# Reshaping an antibody Fv against an anti-sigma factor antagonist

Target, an anti-sigma factor antagonist: MALPQLNVHRHDRNTHALLTLAGEIDLTTAPLVRAALTECLRDGIRTVDVDLTAITFCDGSGLNAFLTAYQIAHEAGTTVQLHHPPPPTARVIEITGSGFLLHELHALPRTPAARRVPAASGGAL

Starting Fv: VH: QVQLVQSGAEVKKPGASVKVSCETSGYNFTNYRLSWVRQAPGHGLEWMGWILPAPDVENYAQKLQGRVTMTTDTSTSTAYMELRSLRSDDTAVYYCARGIKGDFALDYWGQGTLVTVSS VL: DIQMTQSPSSVSASVGDRVTITCRASQGIDNFLAWFQHKPGKAPKLLIYAASNLQSGVPSRFSGSGSGTDFTLTISSLQPEDFATYYCQQGDSSRLTFGQGTRLEIK

Structure prediction before any mutation:
Amino acid sequence: MALPQLNVHRHDRNTHALLTLAGEIDLTTAPLVRAALTECLRDGIRTVDVDLTAITFCDGSGLNAFLTAYQIAHEAGTTVQLHHPPPPTARVIEITGSGFLLHELHALPRTPAARRVPAASGGAL
Amino acid sequence: QVQLVQSGAEVKKPGASVKVSCETSGYNFTNYRLSWVRQAPGHGLEWMGWILPAPDVENYAQKLQGRVTMTTDTSTSTAYMELRSLRSDDTAVYYCARGIKGDFALDYWGQGTLVTVSS
Amino acid sequence: DIQMTQSPSSVSASVGDRVTITCRASQGIDNFLAWFQHKPGKAPKLLIYAASNLQSGVPSRFSGSGSGTDFTLTISSLQPEDFATYYCQQGDSSRLTFGQGTRLEIK
């Protein structure tokens, strides 16, 4: 059994869902995002915020599959917004002609960044 | 003009099944939730469930779980509601109704289908 | 599931009267509340959605107010064609529920 190359975590607040994605977006992992968006639709979620901060890889094929799921949710009246794409991911979005997603980036309430724990020697590392 | 046109009245015996159709026109069928609502004689409106054709998800009223199935045929823009193991208290007028995007309010309704369950 | 309780169960009023019907949710539903009019032999008709938005084609004598758990439908000047049963419906949960209905009779 292969380890999943994408982790999808969902946290709801009323009719808003935050989807935190960690790992790789490609054709083999896009079904995980589609399934998460489909469940949001089943649950009556009105706004989905997708946090891309922890995405480490995104290719055009994976992005296109993701965009199909996004469009289906959007057409059903669920707002889906993408946040904090790393520069390589943002560039794939722009190169593939999906730049409209970058124009919809909004400030997302963030959990404060994990505090750095000082090393035992006070930062020797 | 949004229209929802339902199949005709049905008479069934207890234990049978019924399948009511709702043919839609005047809007993009795949993008709106379609609810089924019934009203038994002398009773109020009871929501049964909804289906969203794309991406083919549904949600059913808790008391009907296991007895109801909602399906669609996107090539004909038609929704179906099947109710199984019918009982006399399933006698009702059955409506299909379209949900507003971003809200679950039901803005357009079919004309209703009377289903009578009698021995 | 979210329960919706309407009051009164029935009301008799004269043409020209102001009529109010209330609806209470068993938990907060923000403004995700709709009102319907239902006449015998006809399909229900949407009057108000999102607690206060008047549906297209509905006369302005109909209005809705409220948020959270308590909601009101008001008919400012009752007309003969307003004889009907009125239902509230919550749309906050993905499993919709209706109130039990309020029958409005014209004297």

The site spanned two helical stretches of the target, one carrying T38, L41, R42 and D43, the other I72, E75 and A76, along with loop residues G44 and R46. VH and VL are each numbered sequentially. All structures and binding effects here were computed, not measured, and may be mistaken.

## Around target R42 and R46

Step 1 paired VH V57W with VL G91E. V57 had rested against target R42, and the G91 backbone had hydrogen-bonded to target R46. Predicted affinity fell sharply. No reliable complex emerged, so contacts could not show whether the bulky indole or the new charge was responsible.

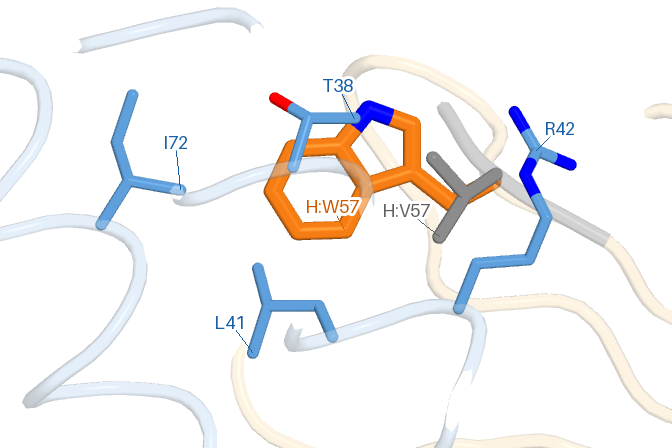
VH V57W overlaid on the earlier pose near target L41 and R42, with the old side chain gray, the new one orange and target residues blue. Here and below, any dashes link polar atoms that lie close in one sampled model; the text counts only contacts that most of the models share.

Step 2 combined VH L52T, VH G102Y and VL G91E. L52 had covered target L41 and A76, while both glycines had bonded to target R46 through their backbones. The result was a steep drop in predicted affinity, again without a trustworthy structure. G91E was common to both steps, which made it a suspect, though it was never tested alone.

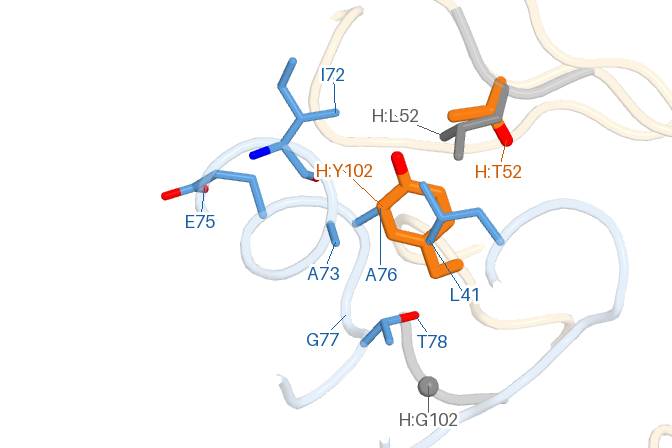
VH G102Y and L52T overlaid on the earlier pose near target L41, A76 and G77.

Step 3 introduced VH K101N and G102V. K101 had lain along target E75 and A76 and bonded to the E75 backbone, with G102 holding target R46. Predicted affinity fell far below that of the starting Fv, and the binding mode was unresolved. Asparagine may have lacked lysine's reach, or branched valine may have strained the loop.

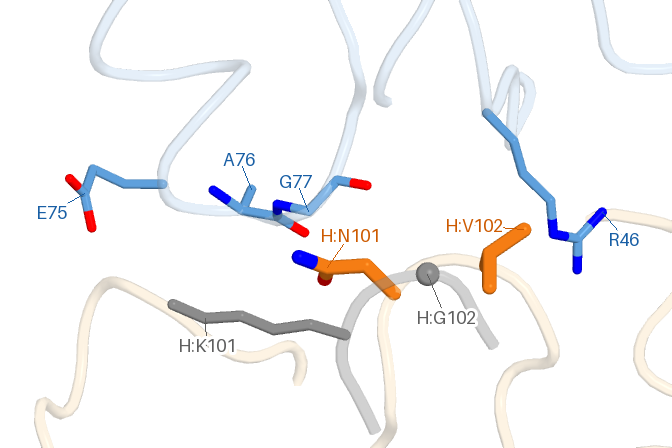
VH K101N and G102V overlaid on the earlier pose near target R46, E75 and A76.

In step 4, VH N31T accompanied VL G91S. N31 had touched and hydrogen-bonded to target E75, and G91 had its backbone bond to target R46. Predicted affinity rose, making this the current lead. T31 still touched E75 without the hydrogen bond, and S91 kept the bond to R46. The Fv also resettled so that the VH D103 backbone bonded to R46, which may explain the gain.

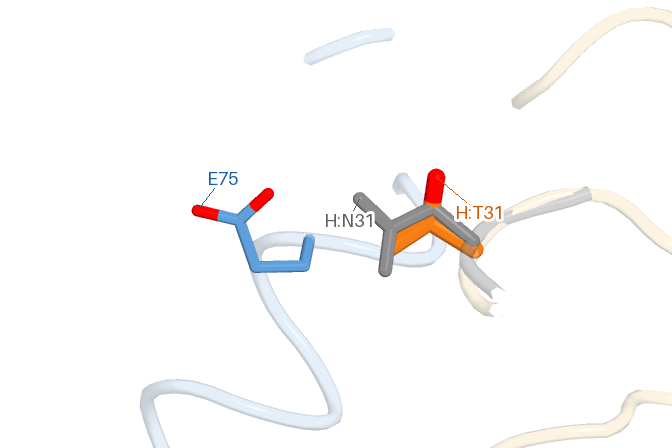
VH N31T beside target E75, with the old binder overlaid on the new pose.

Step 5 tried VH E58T with VL D92Q. In the current lead, E58 formed a backbone hydrogen bond and a salt bridge with target R42, while D92 only grazed target T15 and R46. A large fall in predicted affinity followed, with no dependable placement of the Fv. Losing the carboxylate opposite R42 was one plausible cause.

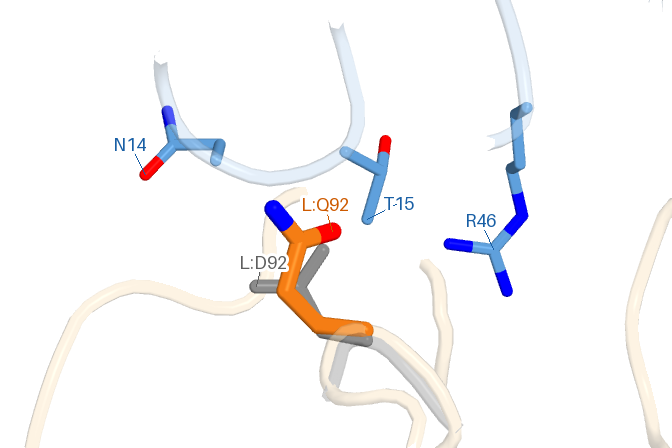
VL D92Q overlaid on the earlier pose near target N14, T15 and R46.

## The target's L41 patch and the CDR-H3 loop

Step 6 made VH P55V and F104M. P55 had nestled among target T38, L41 and I72, and F104 had leaned on target G44 and R46. Predicted affinity fell heavily. V55 kept proline's partners, but M104 hardly reached R46 and the Fv moved. Although VH K101 gained contact with target E75, VH V57 left L41 and VH E58 lost its salt bridge. Proline's rigid ring may have been holding CDR-H2 in shape.

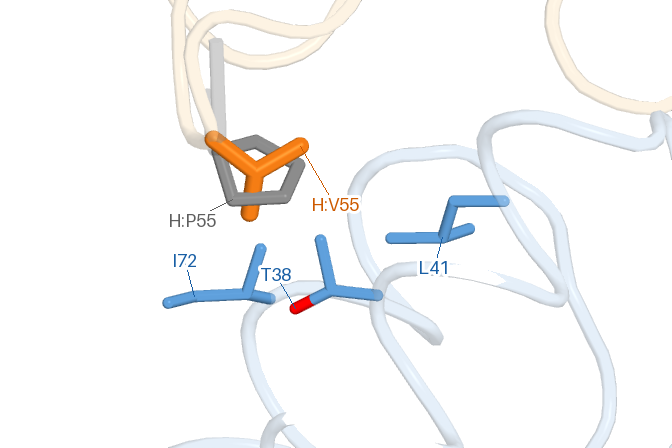
VH P55V among target T38, L41 and I72.

Step 7 repeated VH P55V and F104M, replacing the same contacts, and added VL D92Q at the position skimming target T15 and R46. Against the current lead, predicted affinity fell, though less than in step 6. V55 retained only target L41, which VH V57 again lost, and M104 touched target G44. Q92 met T15 and made a backbone bond to R46, and VL F32 also reached T15. As the only difference from step 6, D92Q appeared helpful in this background.

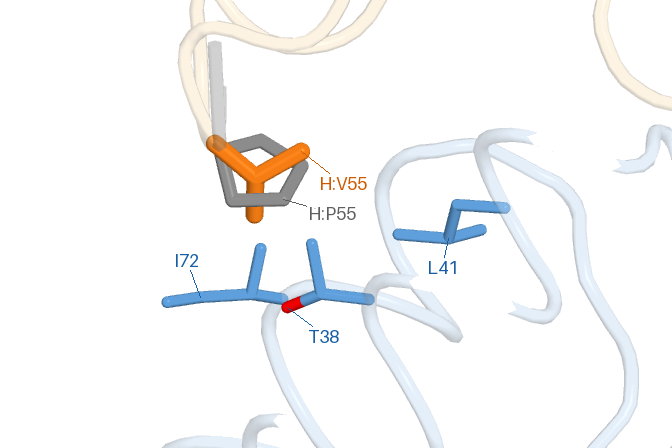
VH P55V with target T38, L41 and I72.

Step 8 joined VH G102R to VH F104M. G102 had offered only its backbone bond to target R46, and F104 had contacted target G44 and R46. Predicted affinity rose, and both mutations entered the current lead. R102 preserved that bond, lay against R46, and added hydrogen bonds to the backbones of target R46 and G77 and to the strand residues T47 and T79. M104 kept only G44. Arginine's length and multiple hydrogen-bond donors probably drove the gain, although it was not tested separately.

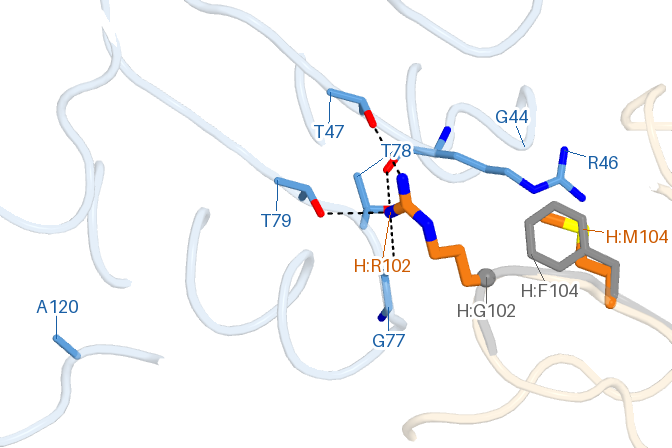
VH G102R and F104M near target G44, R46, T47, G77 and T79.

Step 9 tested VH P55D and R102Y, replacing the proline against target T38, L41 and I72 and the arginine bonded to target R46, T47, G77 and T79. Predicted affinity dropped a long way, and no convincing complex formed. Either mutation could have contributed: aspartate brought charge to a largely nonpolar patch, and tyrosine could not reproduce arginine's bonding.

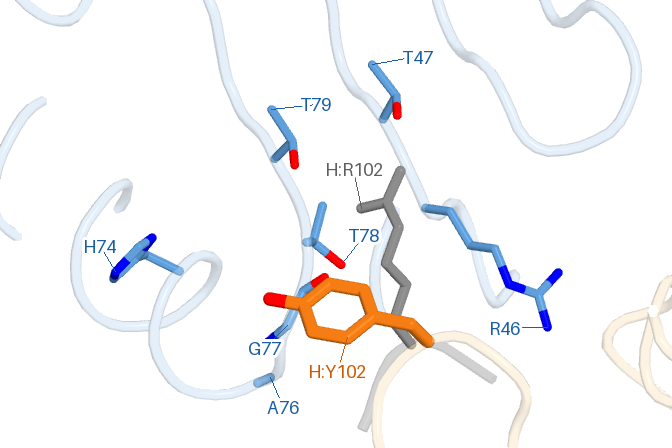
VH R102Y overlaid on the earlier pose near target R46, T47, G77 and T79.

Step 10 brought in VH P55L and E58W. P55 had occupied its usual patch, and the E58 backbone had bonded to target R42. The fall in predicted affinity was large. L55 slid over to target A69, I72 and A73, and W58 only brushed R42. VH R33 and L52 both lost target L41, and VH M104 lost target G44. The bulkier pair seemed to displace the Fv, and new contacts from VH T31 and N59 did not compensate.

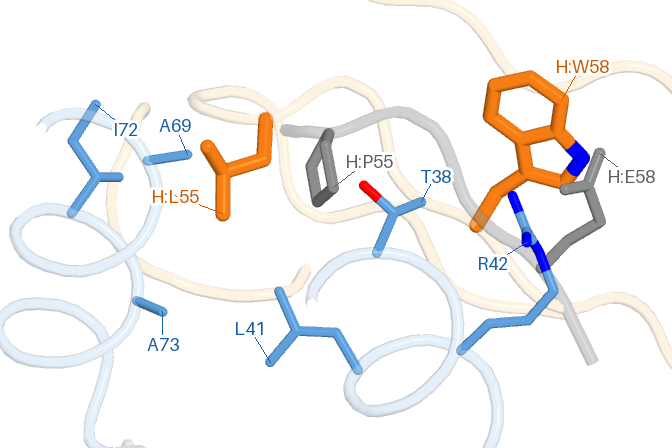
VH P55L and E58W near target L41, R42, A69, I72 and A73.

## The rim at target I72 and T15

Step 11 combined VH A54I with VL D92Q and S94A. A54 had scarcely reached target I72, D92 had skimmed target T15 and R46, and S94 had sat against target D43. Predicted affinity rose, and all three were carried forward. I54 now pressed against I72, Q92 touched T15 and bonded to R46 through its backbone, and A94 stayed on D43. VL F32 gained T15, VH K101 gained target E75, and VH M104 traded target G44 for R46. Fuller contact at both edges likely helped, but the credit could not be divided.

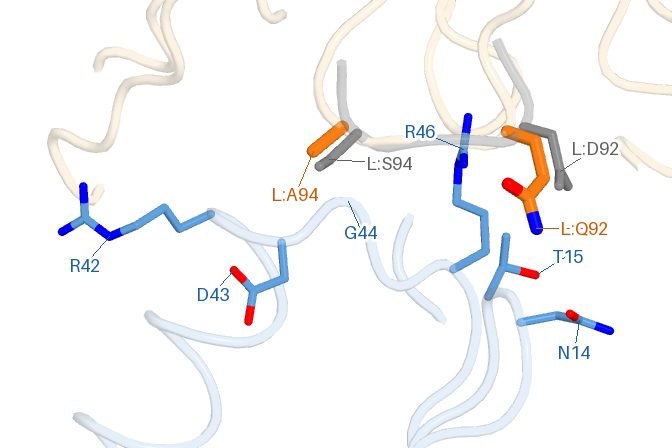
VL S94A and D92Q near target T15, D43 and R46.

Step 12 made VH L52Y and I54V, changing the leucine over target L41 and A76 and the isoleucine against target I72. Predicted affinity fell. Y52 kept leucine's partners, and both it and VH R102 gained hydrogen bonds to the A76 backbone. However, V54 had no lasting target contact and VH V57 lost L41. The added bonds apparently did not repay the lost nonpolar contact.

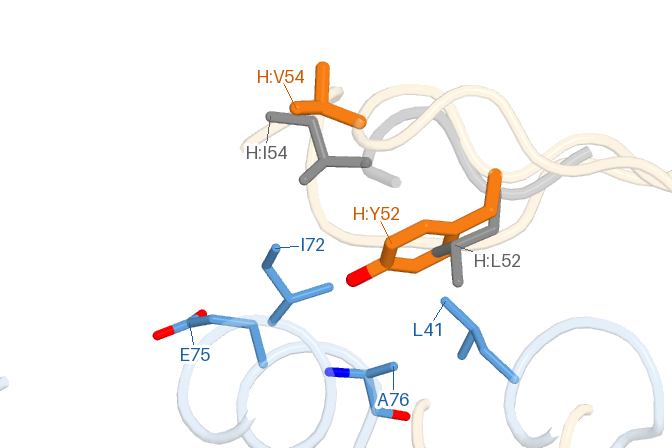
VH L52Y and I54V near target L41, I72 and A76.

## The target's R46 loop and neighboring helices

Step 13 paired VH R102M with VL S91L. R102 had bonded to target R46, T47, G77 and T79, and the S91 backbone to R46. This time predicted affinity fell. Both new residues retained their backbone bonds to R46, and M102 touched G77, but arginine's other hydrogen bonds vanished. VL Q92 also lost target T15, while VH M104 regained target G44. Methionine probably supplied length without the necessary polar tip, though L91 may have contributed.

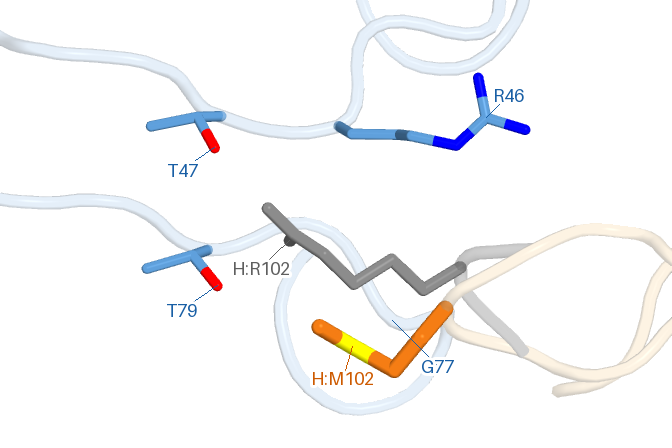
VH R102M near target R46, T47, G77 and T79.

Step 14 tried VH T31S and I54L, at positions touching target E75 and I72 respectively. Predicted affinity was essentially unchanged, and the current lead stayed. Both contacts survived, and VH K101 gained a salt bridge with E75 to no evident benefit. Leucine seemed able to reach I72 much as isoleucine had.

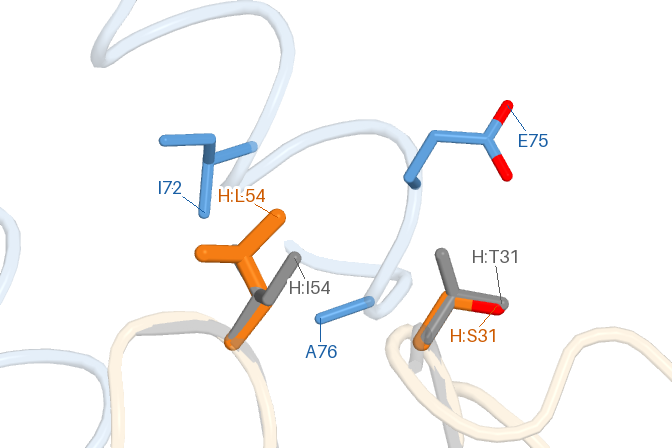
VH T31S and I54L near target I72 and E75.

Step 15 combined VH P55L with VL A94M. P55 had contacted target T38, L41 and I72, and A94 target D43. Predicted affinity fell steeply. The replacements kept all those partners, but VH V57 lost L41 and VH E58 lost its backbone bond to target R42. Removing proline may again have disturbed the loop, although M94 could not be ruled out.

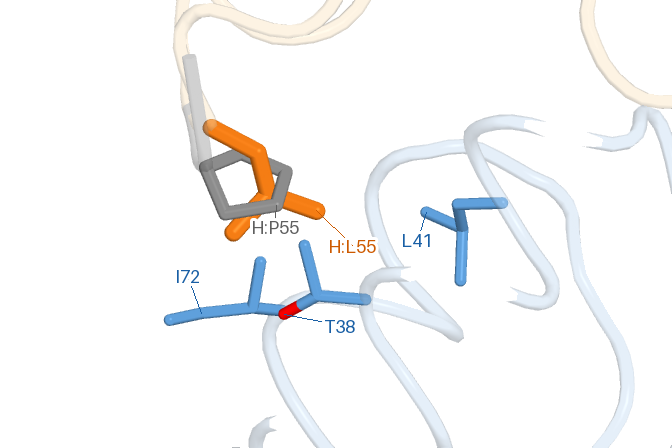
VH P55L among target T38, L41 and I72.

## What this surface favored

The best design came from step 11, with predicted affinity far above the start and a confidently modelled interface. It carried VH N31T, A54I, G102R and F104M, plus VL G91S, D92Q and S94A.

Final Fv: VH: QVQLVQSGAEVKKPGASVKVSCETSGYNFTTYRLSWVRQAPGHGLEWMGWILPIPDVENYAQKLQGRVTMTTDTSTSTAYMELRSLRSDDTAVYYCARGIKRDMALDYWGQGTLVTVSS VL: DIQMTQSPSSVSASVGDRVTITCRASQGIDNFLAWFQHKPGKAPKLLIYAASNLQSGVPSRFSGSGSGTDFTLTISSLQPEDFATYYCQQSQSARLTFGQGTRLEIK

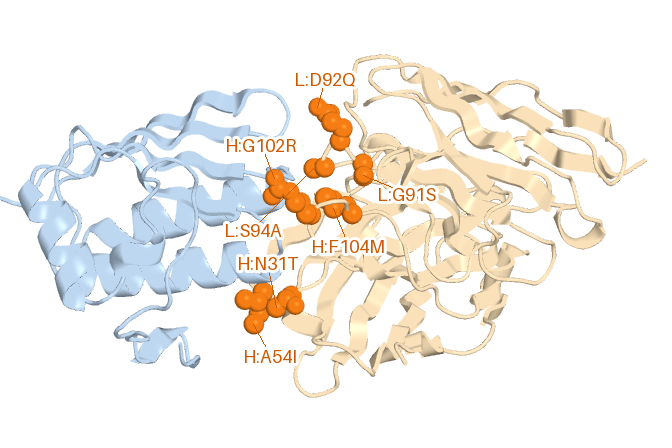
The final complex, with the target pale blue, the binder pale orange and side chains that differ from the start as orange spheres.

The predictions favored surrounding target R46 with backbone hydrogen bonds from VH 102 and 103 and VL 91 and 92. Arginine at VH 102 extended that network to target T47, G77 and T79, and glutamine at VL 92 added target T15.

On the helices, they favored nonpolar side chains over target L41 and I72: leucine at VH 52, isoleucine or leucine at 54, proline at 55 and valine at 57. VH W50, E58 and N59 held target R42, VH R33 bonded to the L41 backbone, and VH K101 held target E75 and A76. Small residues sufficed at VH 31 and VL 94.

Every variant replacing VH P55 lost predicted affinity, as did those with glutamate at VL 91, a replacement for VH E58, or tyrosine, valine or methionine at VH 102. Each came with other mutations, so these are patterns to avoid rather than isolated effects.